Student: Here are the target, a YlxR domain-containing protein from Segniliparus rotundus, and a 79-residue minibinder.

Target: MNSRFFDRPGPSAPHVPIRTCVGCRQRMPASALLRTAIVRQEASEVLVLDFSRRLGGRGAWVCPKSACVLAAGRKKAFARALRHPGTVDCSAVLDEVAAIEEQTK

Starting design: QESPEDEREYHQARIIFNVAKRLARRKAPPKERERRLRLLYRYHGGPRNFRRAIELLRENGMHDLADWVERELRKLEAQ

Predicted complex (target, then binder):
């Protein structure tokens, strides 16, 4: 149960924001999704997983499934969600999410 | 015996471990491997998680891969 009285002390439930996976478009608690953000590496802009949620800026959320990362990449959904006006390299996130999938089997 | 912080580090180290295995399985070129490890180092826990991942590789008998990741860690720490 959530409370919205943030501008003064008051009762509040744990915050569980709802986010949409950019791959499959399903809505679910943010705790079930991975946050991604864009960083610059050399001359490229690269998508990375942001586990600590410290990479400021706009984030894009995706299921911890390779299928969702691939679908989002094909549809340019990461760039669109991040409002980035260029190509975003998703290969690092694909490797990292596939690695997470292997851990959960 | 293990703290919650140790468990979180172990989980992150397993990501590094599995990504290194994936890079090796698909025979990624050395420069691609270096770039990917640099991203992992910067954004997924730095030297402690790398050392844990190297340990996992050795426990699984992947000594050549562990040696390579260890060499890359030394380069990253020197920067």
């Amino acid at each position: 149960m959530n409370s919205r009285f943030f501008d003064r002390p008051g009762p509040s439930a744990p915050h569980v924001p709802i986010r949409t996976c950019v791959g499959c478009r399903q809505r679910m608690p943010a705790s079930a999704l991975l946050r991604t953000a864009i960083v610059r590496q050399e001359a490229s802009e690269v998508l990375v997983l942001d586990f600590s949620r410290r990479l400021g800026g706009r984030g894009a959320w995706v299921c911890p499934k390779s299928a969702c990362v691939l679908a989002a990449g094909r549809k340019k959904a990461f760039a669109r969600a991040l409002r980035h006006p260029g190509t975003v390299d998703c290969s690092a996130v694909l490797d990292e999410v596939a690695a997470i999938e292997e851990q959960t089997k | 015996q293990e703290s919650p912080e140790d468990e979180r580090e172990y989980h992150q180290a397993r990501i590094i471990f599995n990504v290194a295995k994936r890079l090796a399985r698909r025979k990624a070129p050395p420069k691609e491997r270096e770039r990917r490890l640099r991203l992992l180092y910067r954004y997924h826990g730095g030297p402690r998680n790398f050392r844990r991942a190297i340990e996992l590789l050795r426990e699984n008998g992947m000594h050549d891969l562990a040696d390579w990741v260890e060499r890359e860690l030394r380069k990253l720490e020197a920067q």

How does the binder sit?

Tutor: All structures and outcomes here are computed, with no experimental check. The binder's first helix lies along a target helix, with H11 hydrogen-bonding to target Q103 and I15 against target F51 and I100. Its second helix brings L39, Y43 and H44 to the target's strands and a neighbouring loop. Binder R22, R26 and R36 form salt bridges with target D95.

Student: What does the mutation R36W do?

Tutor: It is predicted to impair binding severely. In the second helix, arginine pairs with target D95, hydrogen-bonds to S91 and rests on A92. Tryptophan is bulky and uncharged, and with it no reliable binding arrangement emerges.

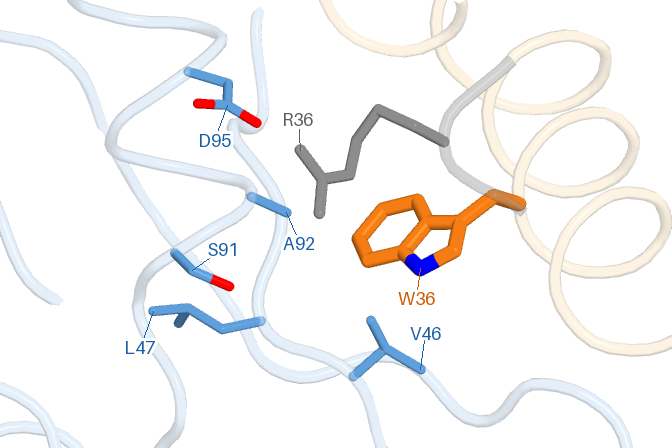
R36W with target V46, L47, S91, A92 and D95, showing the old side chain in gray, the new in orange and target residues in blue. Throughout, dashed lines are the polar contacts of just the one model drawn; a bond that most other predictions lack is treated as absent in the text.

Student: And R38L, nearby?

Tutor: Computed binding is about the same. A salt bridge to target E42 gives way to a glancing contact with Q41, so that bridge seems dispensable. We keep the starting design.

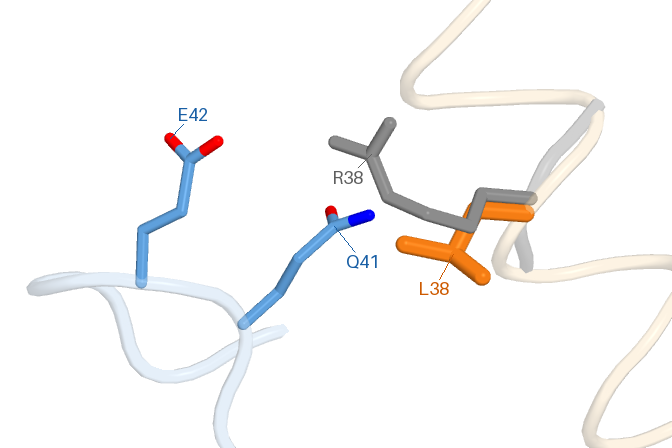
R38L beside target Q41 and E42.

Student: What about H11F, in the first helix?

Tutor: It is predicted to bind more tightly. Histidine offers a hydrogen bond to target Q103, whereas phenylalanine nestles against F51, I100, Q103 and T104, with a backbone hydrogen bond to Q103. Binder N18 also gains a hydrogen bond to Q103. A nonpolar ring probably suits this largely greasy patch. The H11F design becomes the current lead.

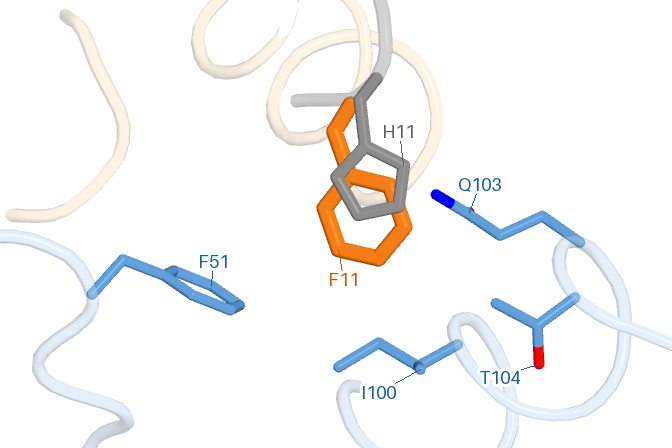
H11F with target F51, I100, Q103 and T104.

Student: How does R36Y fare on that background?

Tutor: Computed binding goes down sharply. Tyrosine lies against target A92 and D95 and hydrogen-bonds to the A92 backbone, but cannot replace the salt bridge. Binder R25 also loses its pairing with target E102, hinting that the disturbance reaches the first helix.

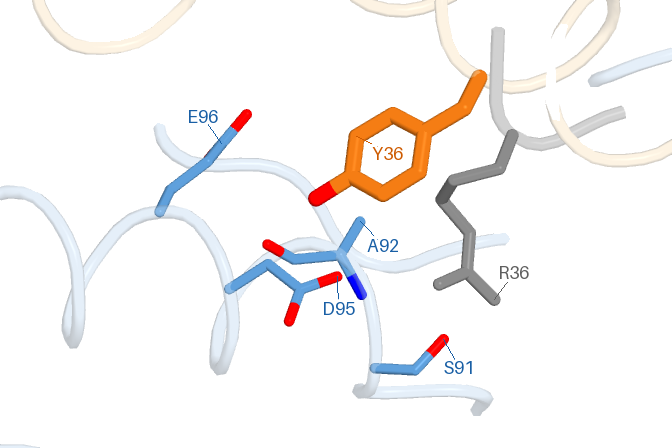
R36Y with target S91, A92, D95 and E96.

Student: And R35W, one position earlier?

Tutor: It scores below the current lead. Tryptophan keeps the backbone hydrogen bond to target Q41 and touches Q41, E42 and V46, but gives up arginine's other hydrogen bond to Q41 and its salt bridge with E42. This polar edge may prefer a polar partner.

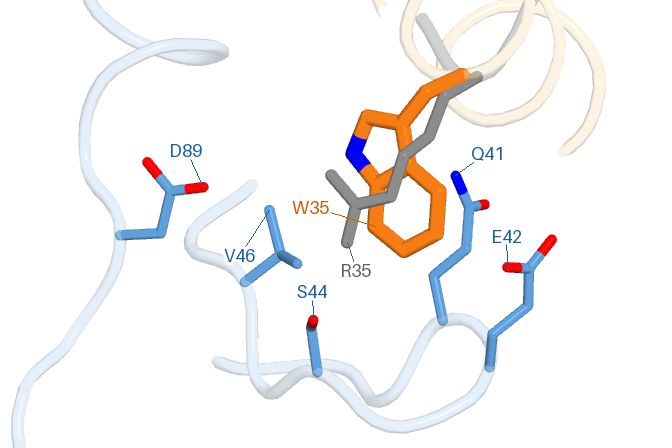
R35W with target Q41, E42, S44, V46 and D89.

Student: What happens with Q12E?

Tutor: The modelled interface is about as good as before. Both side chains lean from the first helix onto target F51, and binder N18 loses its hydrogen bond to Q103 at no evident cost. The mutation isn't kept.

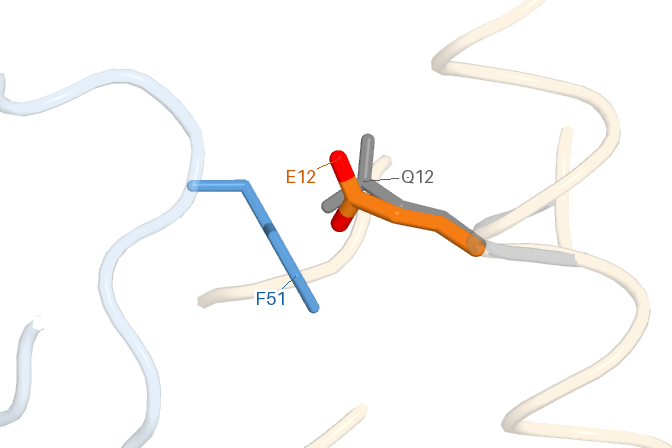
Q12E beside target F51.

Student: How about R36I?

Tutor: It is predicted to bind more weakly. Isoleucine retains only the contact with target A92. Binder R35 picks up a hydrogen bond to target S91 but loses its bridge to E42. Every replacement for R36 removes the charge facing D95, a likely shared cause, and the aromatics may fare worse still because of their bulk.

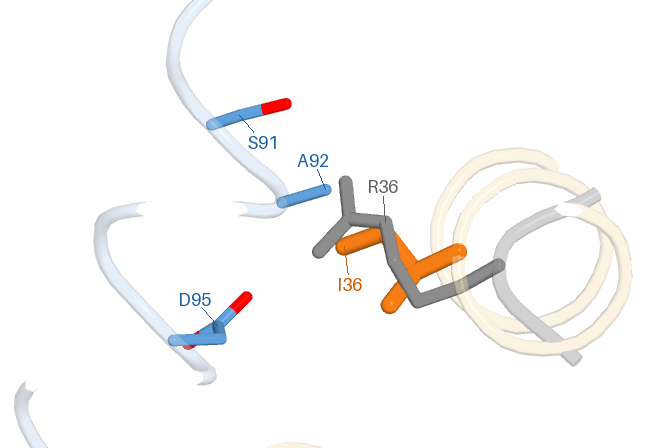
R36I with target S91, A92 and D95.

Student: What does H44W do, in the second helix?

Tutor: Computed binding goes up. Like histidine, tryptophan touches target F51 and E96 and hydrogen-bonds to E96, though it leaves L49. Binder I15 shifts from target F51 and E96 toward A99 and Q103, and binder R22 settles against D95. The larger ring may seat the first helix better while preserving a hydrogen-bond donor. The current lead is now H11F/H44W.

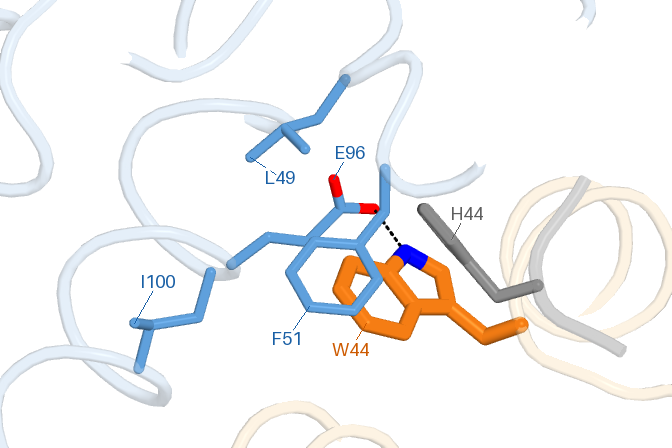
H44W with target L49, F51, E96 and I100.

Student: And L39E, in the same helix?

Tutor: The modelled interface deteriorates greatly. Leucine rests on target Q41, while glutamate only grazes Q41, V46 and A92, and binder R36 loses its packing against target S91. A charge is probably unwelcome beside these partly nonpolar residues.

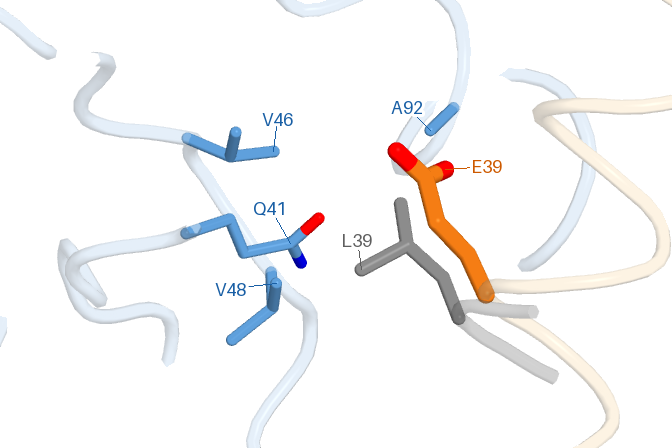
L39E with target Q41, V46, V48 and A92.

Student: What about I15Y?

Tutor: It scores far below the current lead. Isoleucine fits against A99, I100 and Q103 on the target helix, and with tyrosine no dependable placement of the binder is found. The ring may be too large for the space between the helices.

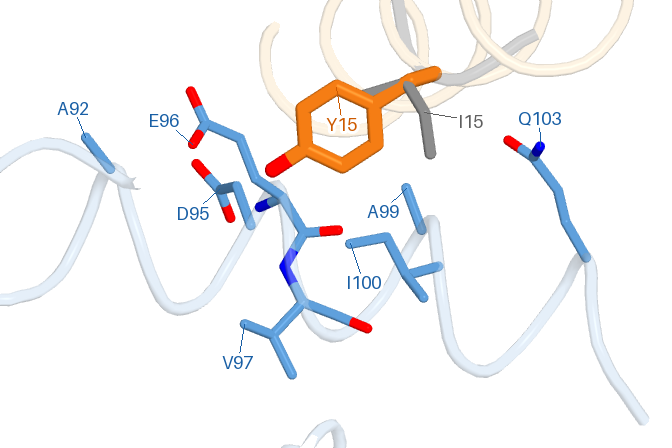
I15Y laid onto the earlier design's pose, with target A92, D95, E96, V97, A99, I100 and Q103.

Student: How does L39Y do?

Tutor: It is predicted to bind much more weakly. Tyrosine trades the contact with target Q41 for V48, E96 and a hydrogen bond to the L49 backbone. Meanwhile binder V19, R36 and Y43 lose packing against target D95, S91 and V39, respectively. The ring seems to make its contacts at its neighbours' expense.

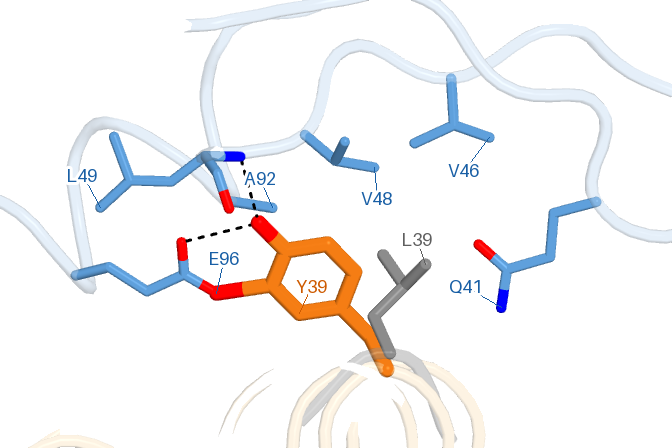
L39Y with target Q41, V46, V48, L49, A92 and E96.

Student: And L23H, in the first helix?

Tutor: Computed binding goes down. Leucine only brushes target D95, and histidine forms a hydrogen bond with it. However, binder R22 stops packing against target D95 and A98, and binder R36 against S91, which may outweigh the new bond.

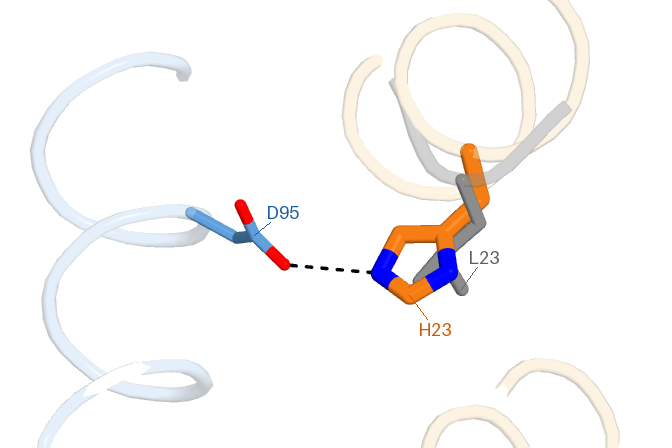
L23H beside target D95.

Student: What does L23A do there?

Tutor: It is predicted to impair binding greatly. Alanine makes no lasting contact with the target, and binder R22 loses the same packing plus its salt bridge to D95. Since both substitutions unsettle R22, leucine probably helps position it. A residue can matter while hardly meeting the target.

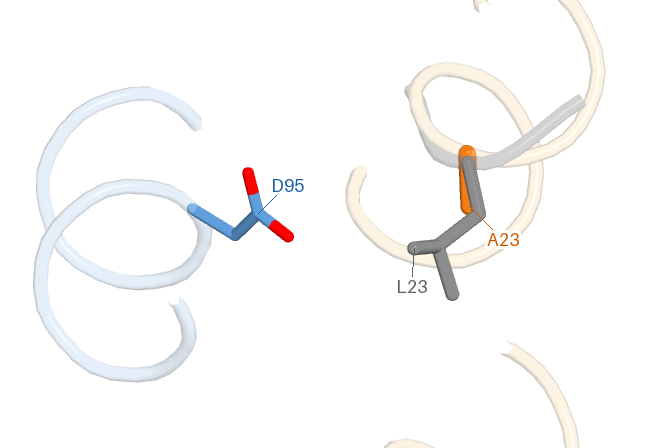
L23A beside target D95.

Student: What about E7P?

Tutor: Computed binding is essentially unchanged, and we keep glutamate. Neither residue engages the target consistently. Proline often disrupts helices, but may be tolerated this near the beginning of the first one.

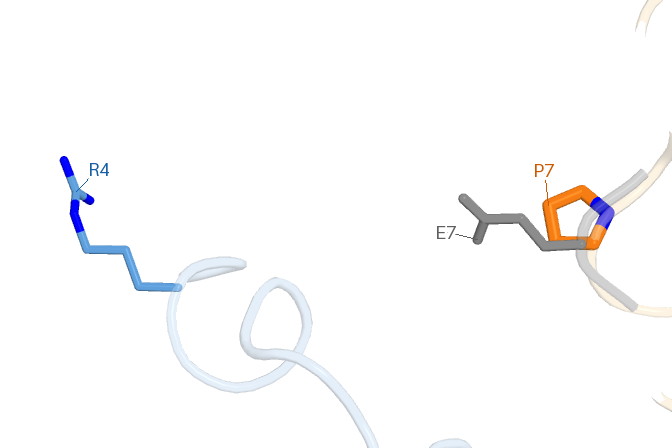
E7P with target R4.

Student: And F11L?

Tutor: The modelled interface deteriorates markedly. Leucine only skims target F51 and Q103, losing the ring's contacts with I100 and T104. Binder N18 and W44 also lose their hydrogen bonds to target Q103 and E96. Given that histidine also trails phenylalanine, this position seems to need both size and nonpolar character.

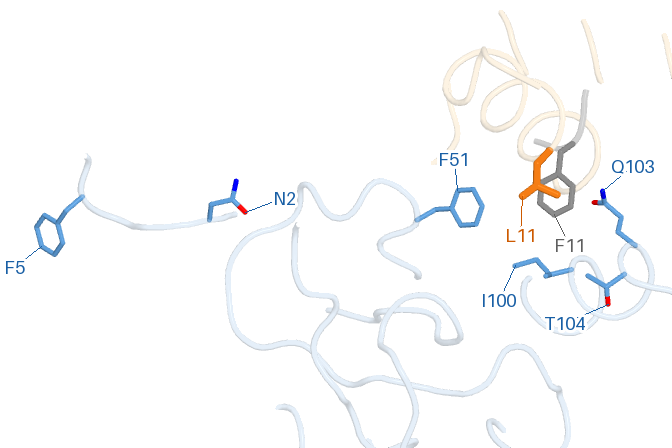
F11L with target N2, F5, F51, I100, Q103 and T104.

Student: How does W44F compare?

Tutor: It scores below the current lead. Phenylalanine touches target L49 and F51 but has no donor for E96, and binder I15 slips from target A99 and Q103 back toward E96. Histidine has the donor and phenylalanine the nonpolar surface, so tryptophan may do best by offering both on a larger ring.

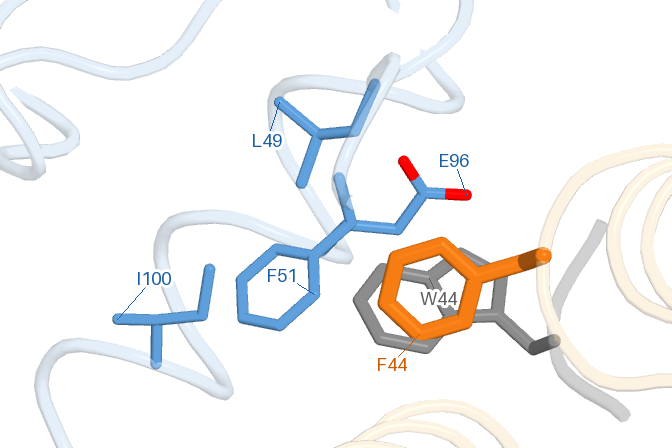
W44F with target L49, F51, E96 and I100.

Student: What happens with L39F?

Tutor: Computed binding drops steeply. Phenylalanine meets target V48 in place of Q41, binder V19 comes away from target D95, and binder R36 loses its hydrogen bond and packing with S91. Together with tyrosine and glutamate, this suggests a site suited to a medium-sized nonpolar side chain.

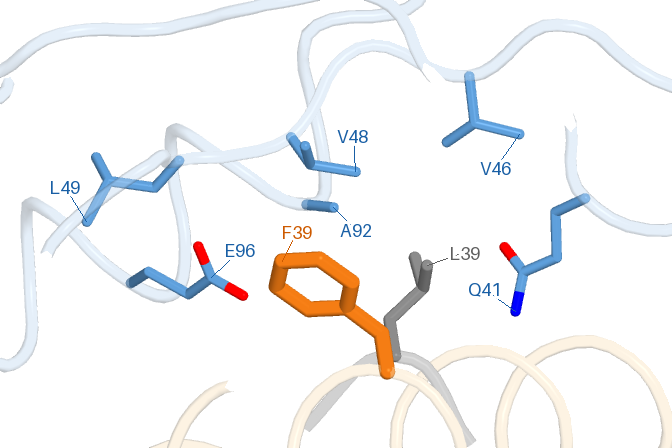
L39F with target Q41, V46, V48, L49, A92 and E96.

Student: And I15L?

Tutor: It is predicted to bind more weakly. Leucine keeps the contact with target I100 and the backbone hydrogen bond to Q103, but no longer packs against A99 or Q103, and binder W44 loses its hold on target E96. Leucine and isoleucine are isomers, so shape appears to matter here, as the tyrosine result also suggests.

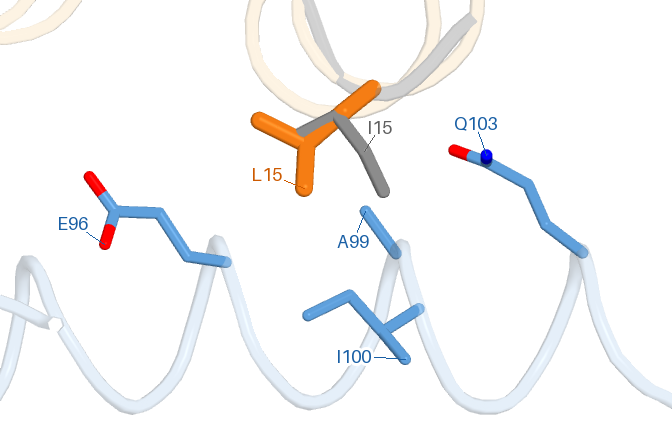
I15L with target E96, A99, I100 and Q103.

Student: Which design comes out best across these steps?

Tutor: H11F/H44W, which is predicted to bind much more tightly than the starting design, with a confidently modelled interface.

Final design: QESPEDEREYFQARIIFNVAKRLARRKAPPKERERRLRLLYRYWGGPRNFRRAIELLRENGMHDLADWVERELRKLEAQ

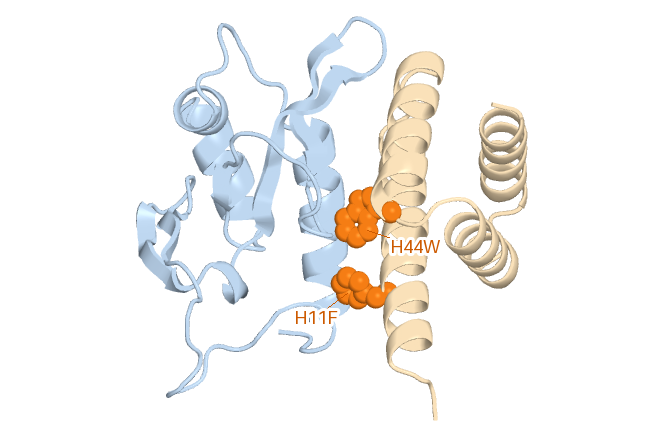
The whole final complex, with the target in pale blue, the binder in pale orange and side chains that differ from the start as orange spheres.

Student: So what does this target want from a binder?

Tutor: The predictions favor large aromatics around target F51: phenylalanine at binder position 11, reaching I100 and Q103, and tryptophan at 44, donating a hydrogen bond to E96. They favor isoleucine at 15 against the target helix, leucine at 39 beside Q41, and leucine at 23, apparently supporting binder R22.

At target D95 they favor positive charge, with binder R36 hard to replace. Binder R35 is also preferred over tryptophan beside target Q41. Binder R22 and R26 pair with D95 too, and Y43 covers target V39, V48 and L55, though none of these is varied. Positions 7, 12 and 38 tolerate the mutations tried, without gain.

The predictions argue against aromatics at 15, 36 and 39, negative charge at 39, and smaller side chains at 11, 23 and 44. They also discourage adding a hydrogen bond when it costs neighbouring residues their packing.